Shaping a minibinder against a DUF3301 protein

The target was a DUF3301 domain-containing protein from Pseudomonadota. Its binding site lay mainly on beta strands toward the C-terminus, where a 70-residue minibinder paired one of its own strands with the target's and laid a helix across the neighbouring side chains.

Target sequence: MENLLLLGLIGLGVWFWLDSMNARERAVAAAIRACKEINVQFLDQTVALESLKPARNANGHLVWRRTYGFEYSLQGVERRRGRAILRGRVLEQVQLDTDDGAIIEQYE

Starting binder: GLLYPPGDPIRIRSRSGREQYLELDADLTVDEVIARIKDPEDARMFARAIRLAQEEGFIPPDATFRIVAD

The two are predicted to dock like this:
Amino acid sequence: MENLLLLGLIGLGVWFWLDSMNARERAVAAAIRACKEINVQFLDQTVALESLKPARNANGHLVWRRTYGFEYSLQGVERRRGRAILRGRVLEQVQLDTDDGAIIEQYE
Amino acid sequence: GLLYPPGDPIRIRSRSGREQYLELDADLTVDEVIARIKDPEDARMFARAIRLAQEEGFIPPDATFRIVAD
């Protein structure tokens, strides 16, 4: 009994870790693309998970909605914030705080 | 978190490349902005963009808007 529960918990933990790493990679890619579109410098290694909430994917299956915060450099001097929101492994939205206001890009 | 200051534009862009420019703290509710979008698919995308931003705390839940473009 106890050994089966332990194996199950290990399996869930591994799945969660892999799912989290895939989501983070997609968030990094989205941040790079968004920063490139407005000619600003994405700051490497600033991507951090800010929110984790349950959600459902397009098929109705339970997944995690993850919001990643990141930073970028404006003109090499100022740091500004952006966010990438993923539903499972699918990018939902990217936000960038800019001098001219906000850019919100909706993907699904 | 929050916030986009009043009077500054918010550029909402769908994956199809359509953009809407909005200003916060104006005279239109979310429902009124969406009703002025002619393409139903764009209307759904912009509604989802605003709703998601409100759920995550980036836009106030009772925000009002003005359409800036055109």

Nothing was measured: all structures and binding effects were computed. Each variant was made from, and compared with, the best design so far, called the incumbent.

For R48Y/F58E, the computed result was weaker binding. Binder helix residue 48 lost its hydrogen bond to the backbone of target Glu108, while loop residue 58 traded packing against target Arg83 and Gln95 for a salt bridge to Arg83. The new charge pair apparently did not cover the losses.

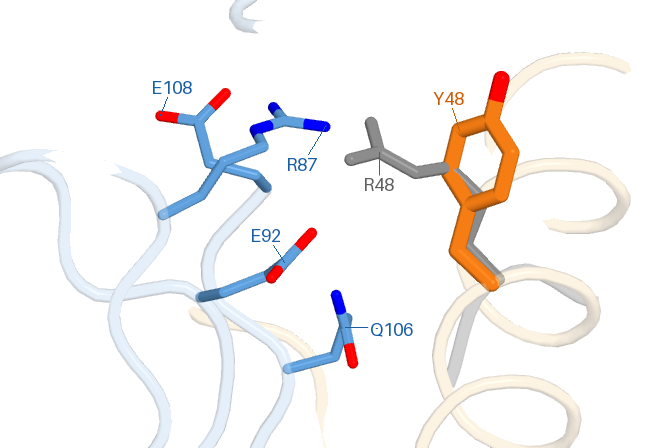
R48Y is shown with the old side chain in gray, the new in orange, and target Arg87, Glu92, Gln106 and Glu108 in blue. Here and below, any dashes link polar atoms that lie close in one sampled model; the text goes by what most predictions agree on, which may be fewer bonds.

P9N/E56T improved predicted affinity and became the incumbent. In the binder's helix, Glu56 had bonded to target Lys53 and Thr67; the shorter, branched threonine instead rested against target Ile85 and hydrogen-bonded to Gln95 and, through backbone, Arg83. In the binder's strand, Asn9 kept the pairing with target Ala102. Either mutation could have supplied the gain.

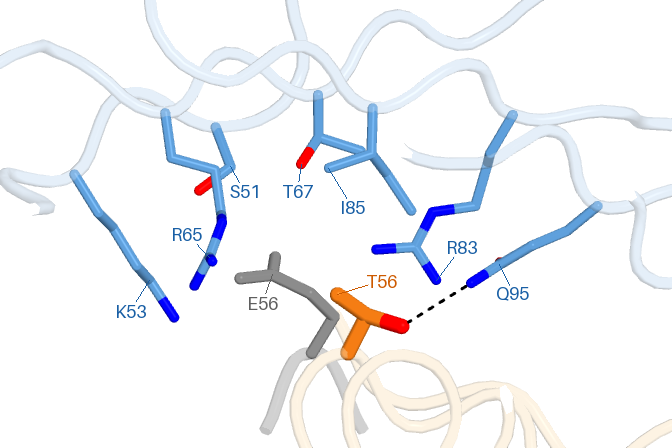
E56T is shown with target Lys53, Thr67, Arg83, Ile85 and Gln95.

The binder was modified through R13Y/L52R, and its expected affinity fell. Its strand residue 13 kept its backbone pairing but lost a salt bridge to target Glu37. On the helix, Arg52 reached target Glu92 but sat near the positive target Arg65, whose salt bridge to binder Glu55 disappeared. Both mutations plausibly worsened the charge match.

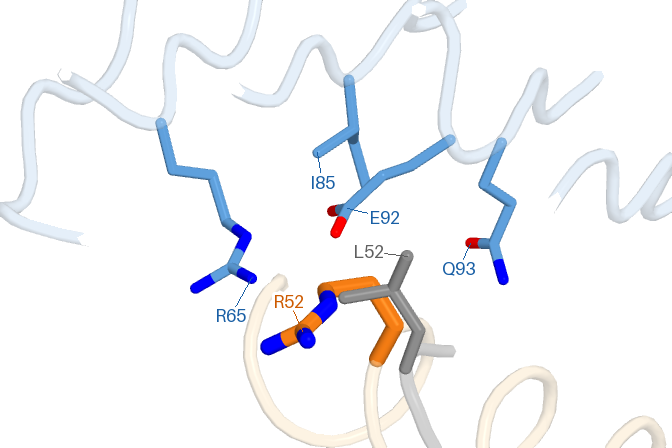
L52R is shown with target Arg65, Ile85, Glu92 and Gln93.

The outcome of R48T/A53T was a greatly destabilized modelled complex. Binder residue 48 lost its hold on target Glu108. Helix residue 53, previously just grazing the target, now pressed against its Ile104, and binder Thr56 lost its backbone bond to target Arg83. The added bulk may have displaced the helix.

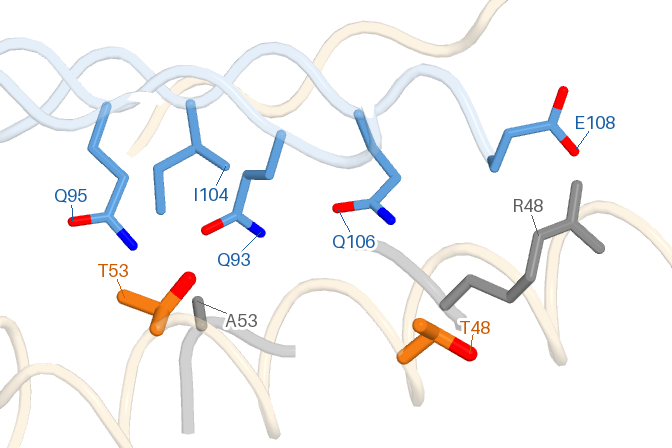
R48T/A53T is shown with target Gln93, Gln95, Ile104, Gln106 and Glu108.

In the predictions, F58M appeared to boost binding, and it was carried forward. Methionine kept the loop's contacts with target Gln95 and Ala102, though not Ile104, while binder Asp8 and Asn9 gained backbone hydrogen bonds to target Asp100. A flexible side chain may have let that stretch settle better than a rigid ring did.

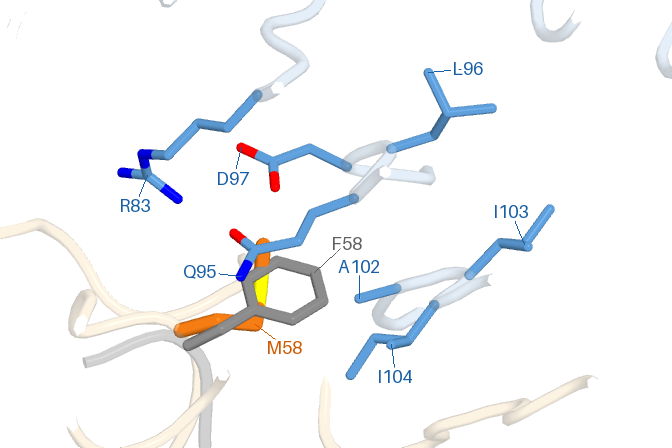
F58M is shown with target Gln95, Ala102 and Ile104.

For L2F, computed binding was essentially unaltered, so the incumbent stayed. Near the binder's N-terminus, leucine had only brushed target Arg83, whereas phenylalanine lay against target Glu71 and Arg81. This extra contact brought no evident benefit.

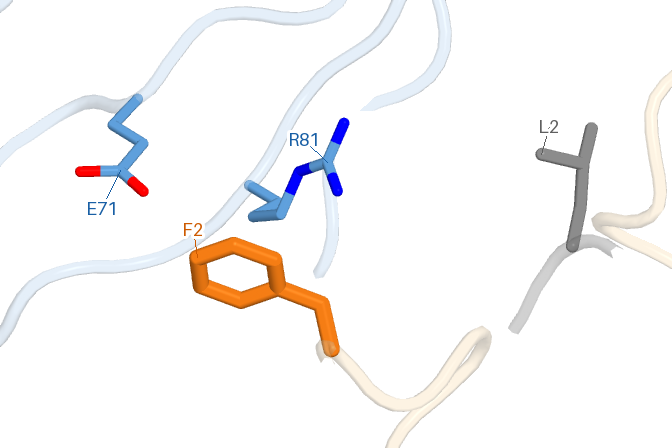
L2F is shown with target Glu71 and Arg81, the old binder overlaid on the new pose.

N9Y/M58F weakened predicted affinity. Tyrosine lost the hydrogen bonds and packing that binder Asn9 had made with target Asp100, and binder Asp8 lost its bond there too. Phenylalanine regained target Ile104 but reversed a favorable mutation, so both changes probably contributed.

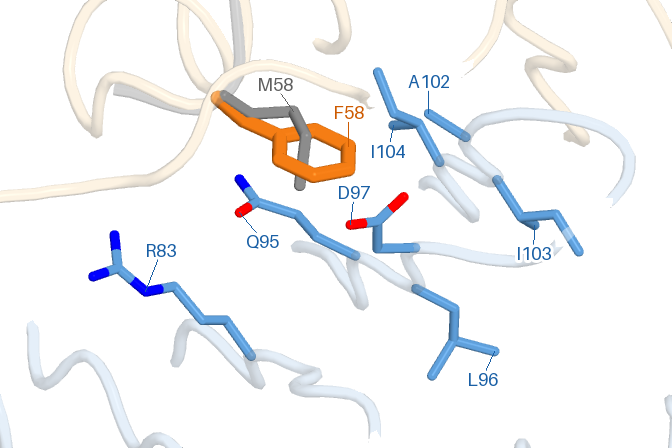
M58F is shown with target Gln95, Ala102 and Ile104.

With N9R/A49S, the binder's expected affinity fell sharply. Its Arg9 preserved the backbone pairing but lacked asparagine's side-chain bond to target Asp100. On the helix, Ser49 added a hydrogen bond to target Gln106, yet the binder's N-terminal loop lost contacts with target Asp97 and Asp100. The blame could not be divided.

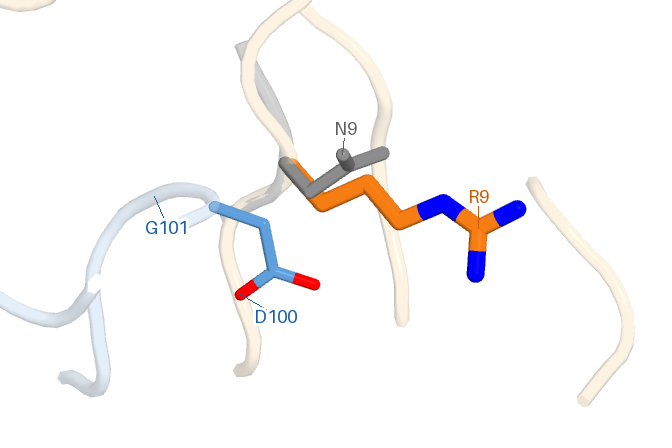
N9R is shown with target Asp100 and Gly101.

N9Y/L24R strongly destabilized the modelled complex. Binder Tyr9 retained the backbone pairing this time, but again lost the side-chain contacts with target Asp100. Residue 24, on the binder's second strand, had no lasting target contact in either form, so the contacts left the size of the drop unexplained.

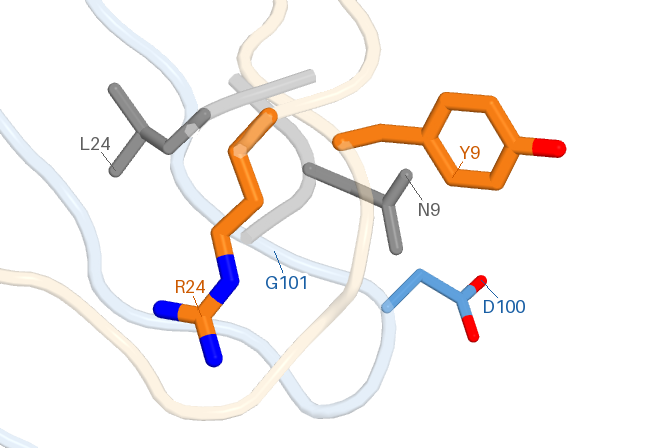
N9Y/L24R is shown with target Asp100 and Gly101.

According to the calculations, N9M appeared to compromise binding. Methionine kept the backbone bonds to target Asp100 and Ala102, but the side-chain bond to Asp100 vanished, as did binder Asp8's backbone bond. This single mutation suggested that a short polar amide suited the target's loop better than a longer hydrophobic chain.

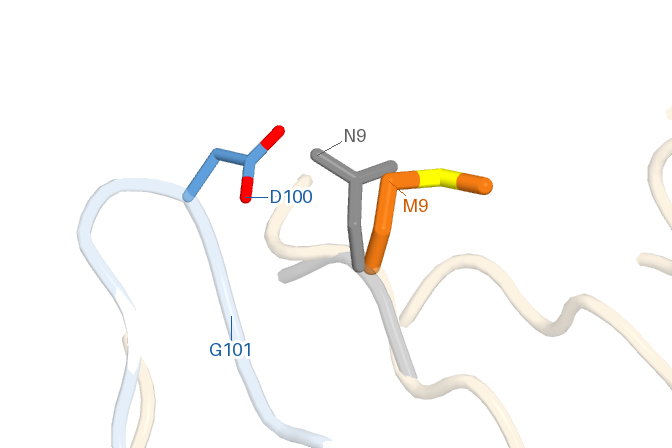
N9M is shown with target Asp100 and Gly101.

For Y4F/D8A, the computed result was tighter binding, and this variant became the incumbent. Binder Tyr4 had made no persistent contact, whereas Phe4 lay along target Asp100, Gly101, Ala102 and Ile103. Binder residues 8 and 9 lost their backbone bonds to Asp100, while binder Arg11 gained a salt bridge to target Glu105. Removing the hydroxyl may have eased burial of the ring, and removing a negative charge near Asp100 may also have helped.

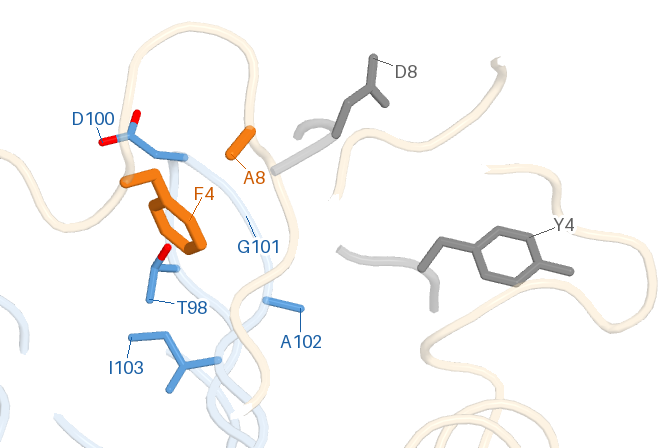
Y4F/D8A is shown with target Asp100, Gly101, Ala102 and Ile103, the old binder overlaid on the new pose.

R15I/A49L greatly weakened predicted affinity, and the binder could not be placed reliably. Its loop residue Arg15 had formed a backbone bond to target Gln106 and a salt bridge to Glu108, and its Ala49 had sat against target Gln93 and Gln106. Lost charge pairing and crowding under the helix were both plausible causes.

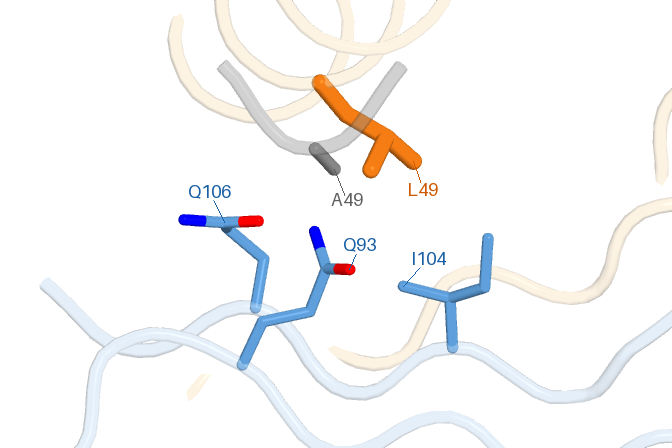
A49L is shown with target Gln93, Ile104 and Gln106.

The binder was changed through F4Y/A49K, and its expected affinity fell steeply, again without a trustworthy bound structure. The mutations returned a hydroxyl to the ring lying on the target's loop and put a long, charged chain where alanine had met target Gln106. Either could have disrupted the fit.

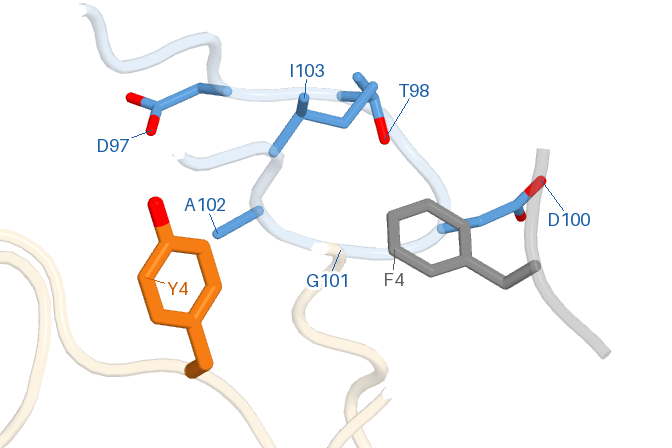
F4Y is shown with target Asp100, Gly101, Ala102 and Ile103, the variant overlaid on the earlier design's pose.

M45L left the modelled complex about as stable as before and was not kept. Both side chains reached from the binder's helix to target Gln106 and Glu108, suggesting that similarly sized hydrophobic residues were interchangeable there.

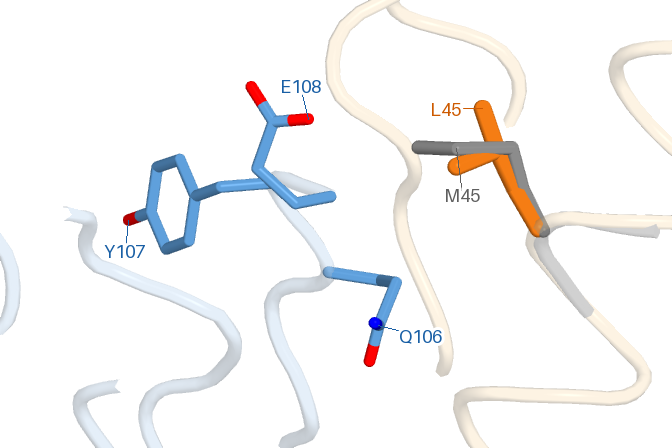
M45L is shown with target Gln106, Tyr107 and Glu108.

In the predictions, A8N/T56H appeared to compromise binding severely. Binder residues 8 and 9 recovered backbone bonds to target Asp100, but binder Arg11 lost its salt bridge. Histidine stayed on target Ile85 and bonded to Thr67, giving up threonine's contacts with Arg83 and Gln95. Its ring may have been too large for that spot.

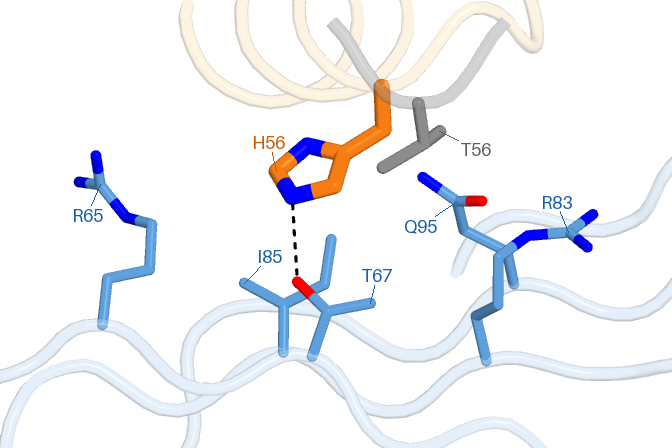
T56H is shown with target Thr67, Arg83, Ile85 and Gln95.

For F4I/A53L, computed binding was far weaker. Binder Ile4 touched only Ala102 of the target stretch that phenylalanine had covered. Binder Leu53 met target Ile104, while binder Met58 lost both Ile104 and Ala102, as though the larger helix residue had crowded it out.

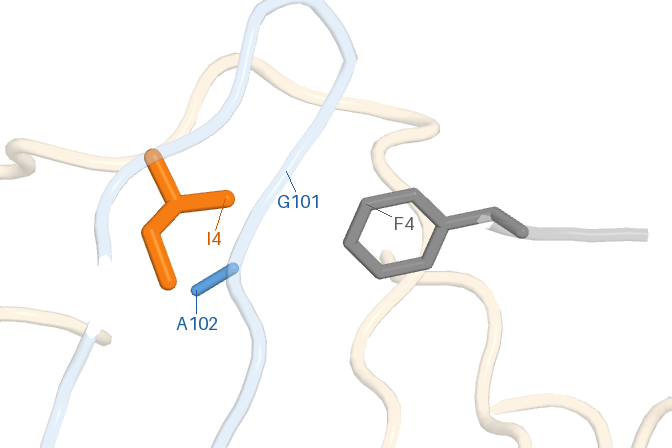
F4I is shown with target Gly101 and Ala102, the old binder overlaid on the new pose.

R48M left predicted affinity much as it was, and the incumbent remained. Arginine had bonded to target Glu92 and the Glu108 backbone, but close to positive target Arg65 and Arg87. Methionine merely skimmed target Gln93 and Gln106, so the lost attraction and relieved repulsion may have cancelled.

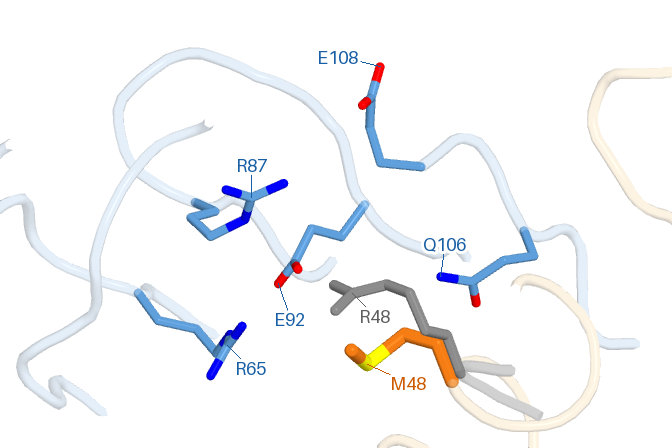
R48M is shown with target Arg65, Arg87, Glu92, Gln106 and Glu108.

With N9L/I10T, expected affinity dropped a long way. In the binder's strand, residue 9 still paired with target Ala102, and residue 10 still made only glancing contact with target Ala102 and Ile104. Binder Arg11 lost its salt bridge to target Glu105, but the contacts otherwise explained little of so large a loss.

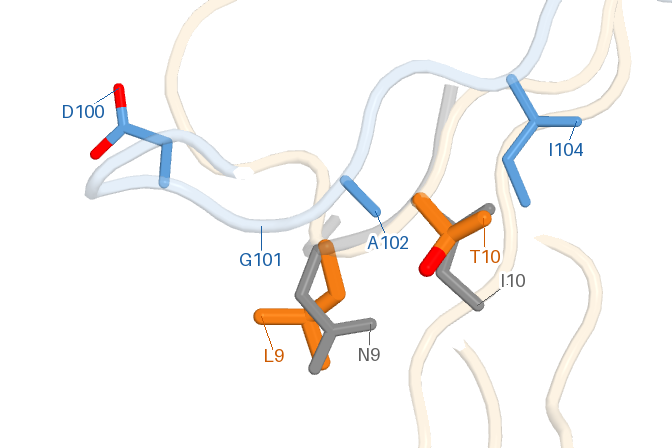
N9L/I10T is shown with target Asp100, Gly101, Ala102 and Ile104.

The best design overall carried Y4F/D8A/P9N/E56T/F58M. It was predicted to bind far better than the starting binder, with a confidently modelled interface.

Final binder: GLLFPPGANIRIRSRSGREQYLELDADLTVDEVIARIKDPEDARMFARAIRLAQETGMIPPDATFRIVAD

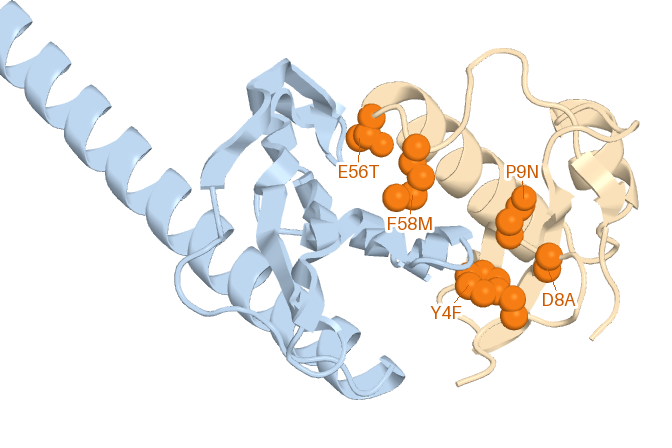
The final complex is shown with the target in pale blue, the binder in pale orange, and side chains that differ from the start as orange spheres.

The predictions favored a binder whose backbone paired with target Ala102, Ile104 and Gln106, and whose arginines at 11, 13 and 15 met the acidic target residues Glu37, Glu105 and Glu108. Single mutations supported asparagine at binder position 9 and flexible methionine at 58. Paired mutations pointed, less directly, to phenylalanine at 4 over the target's loop, alanine at 8, uncharged leucine at 52 beside target Arg65, and compact threonine at 56 against target Ile85 and Gln95.

The binder tolerated phenylalanine at 2, leucine at 45 and methionine at 48 without predicted gain. The changes to avoid were replacing its Asn9, removing Arg13 or Arg15, and enlarging Ala49 or Ala53. Every variant that enlarged either alanine was predicted to bind far worse, although each carried a second mutation. Added contacts alone were a poor guide, since several variants made new ones and still lost predicted affinity.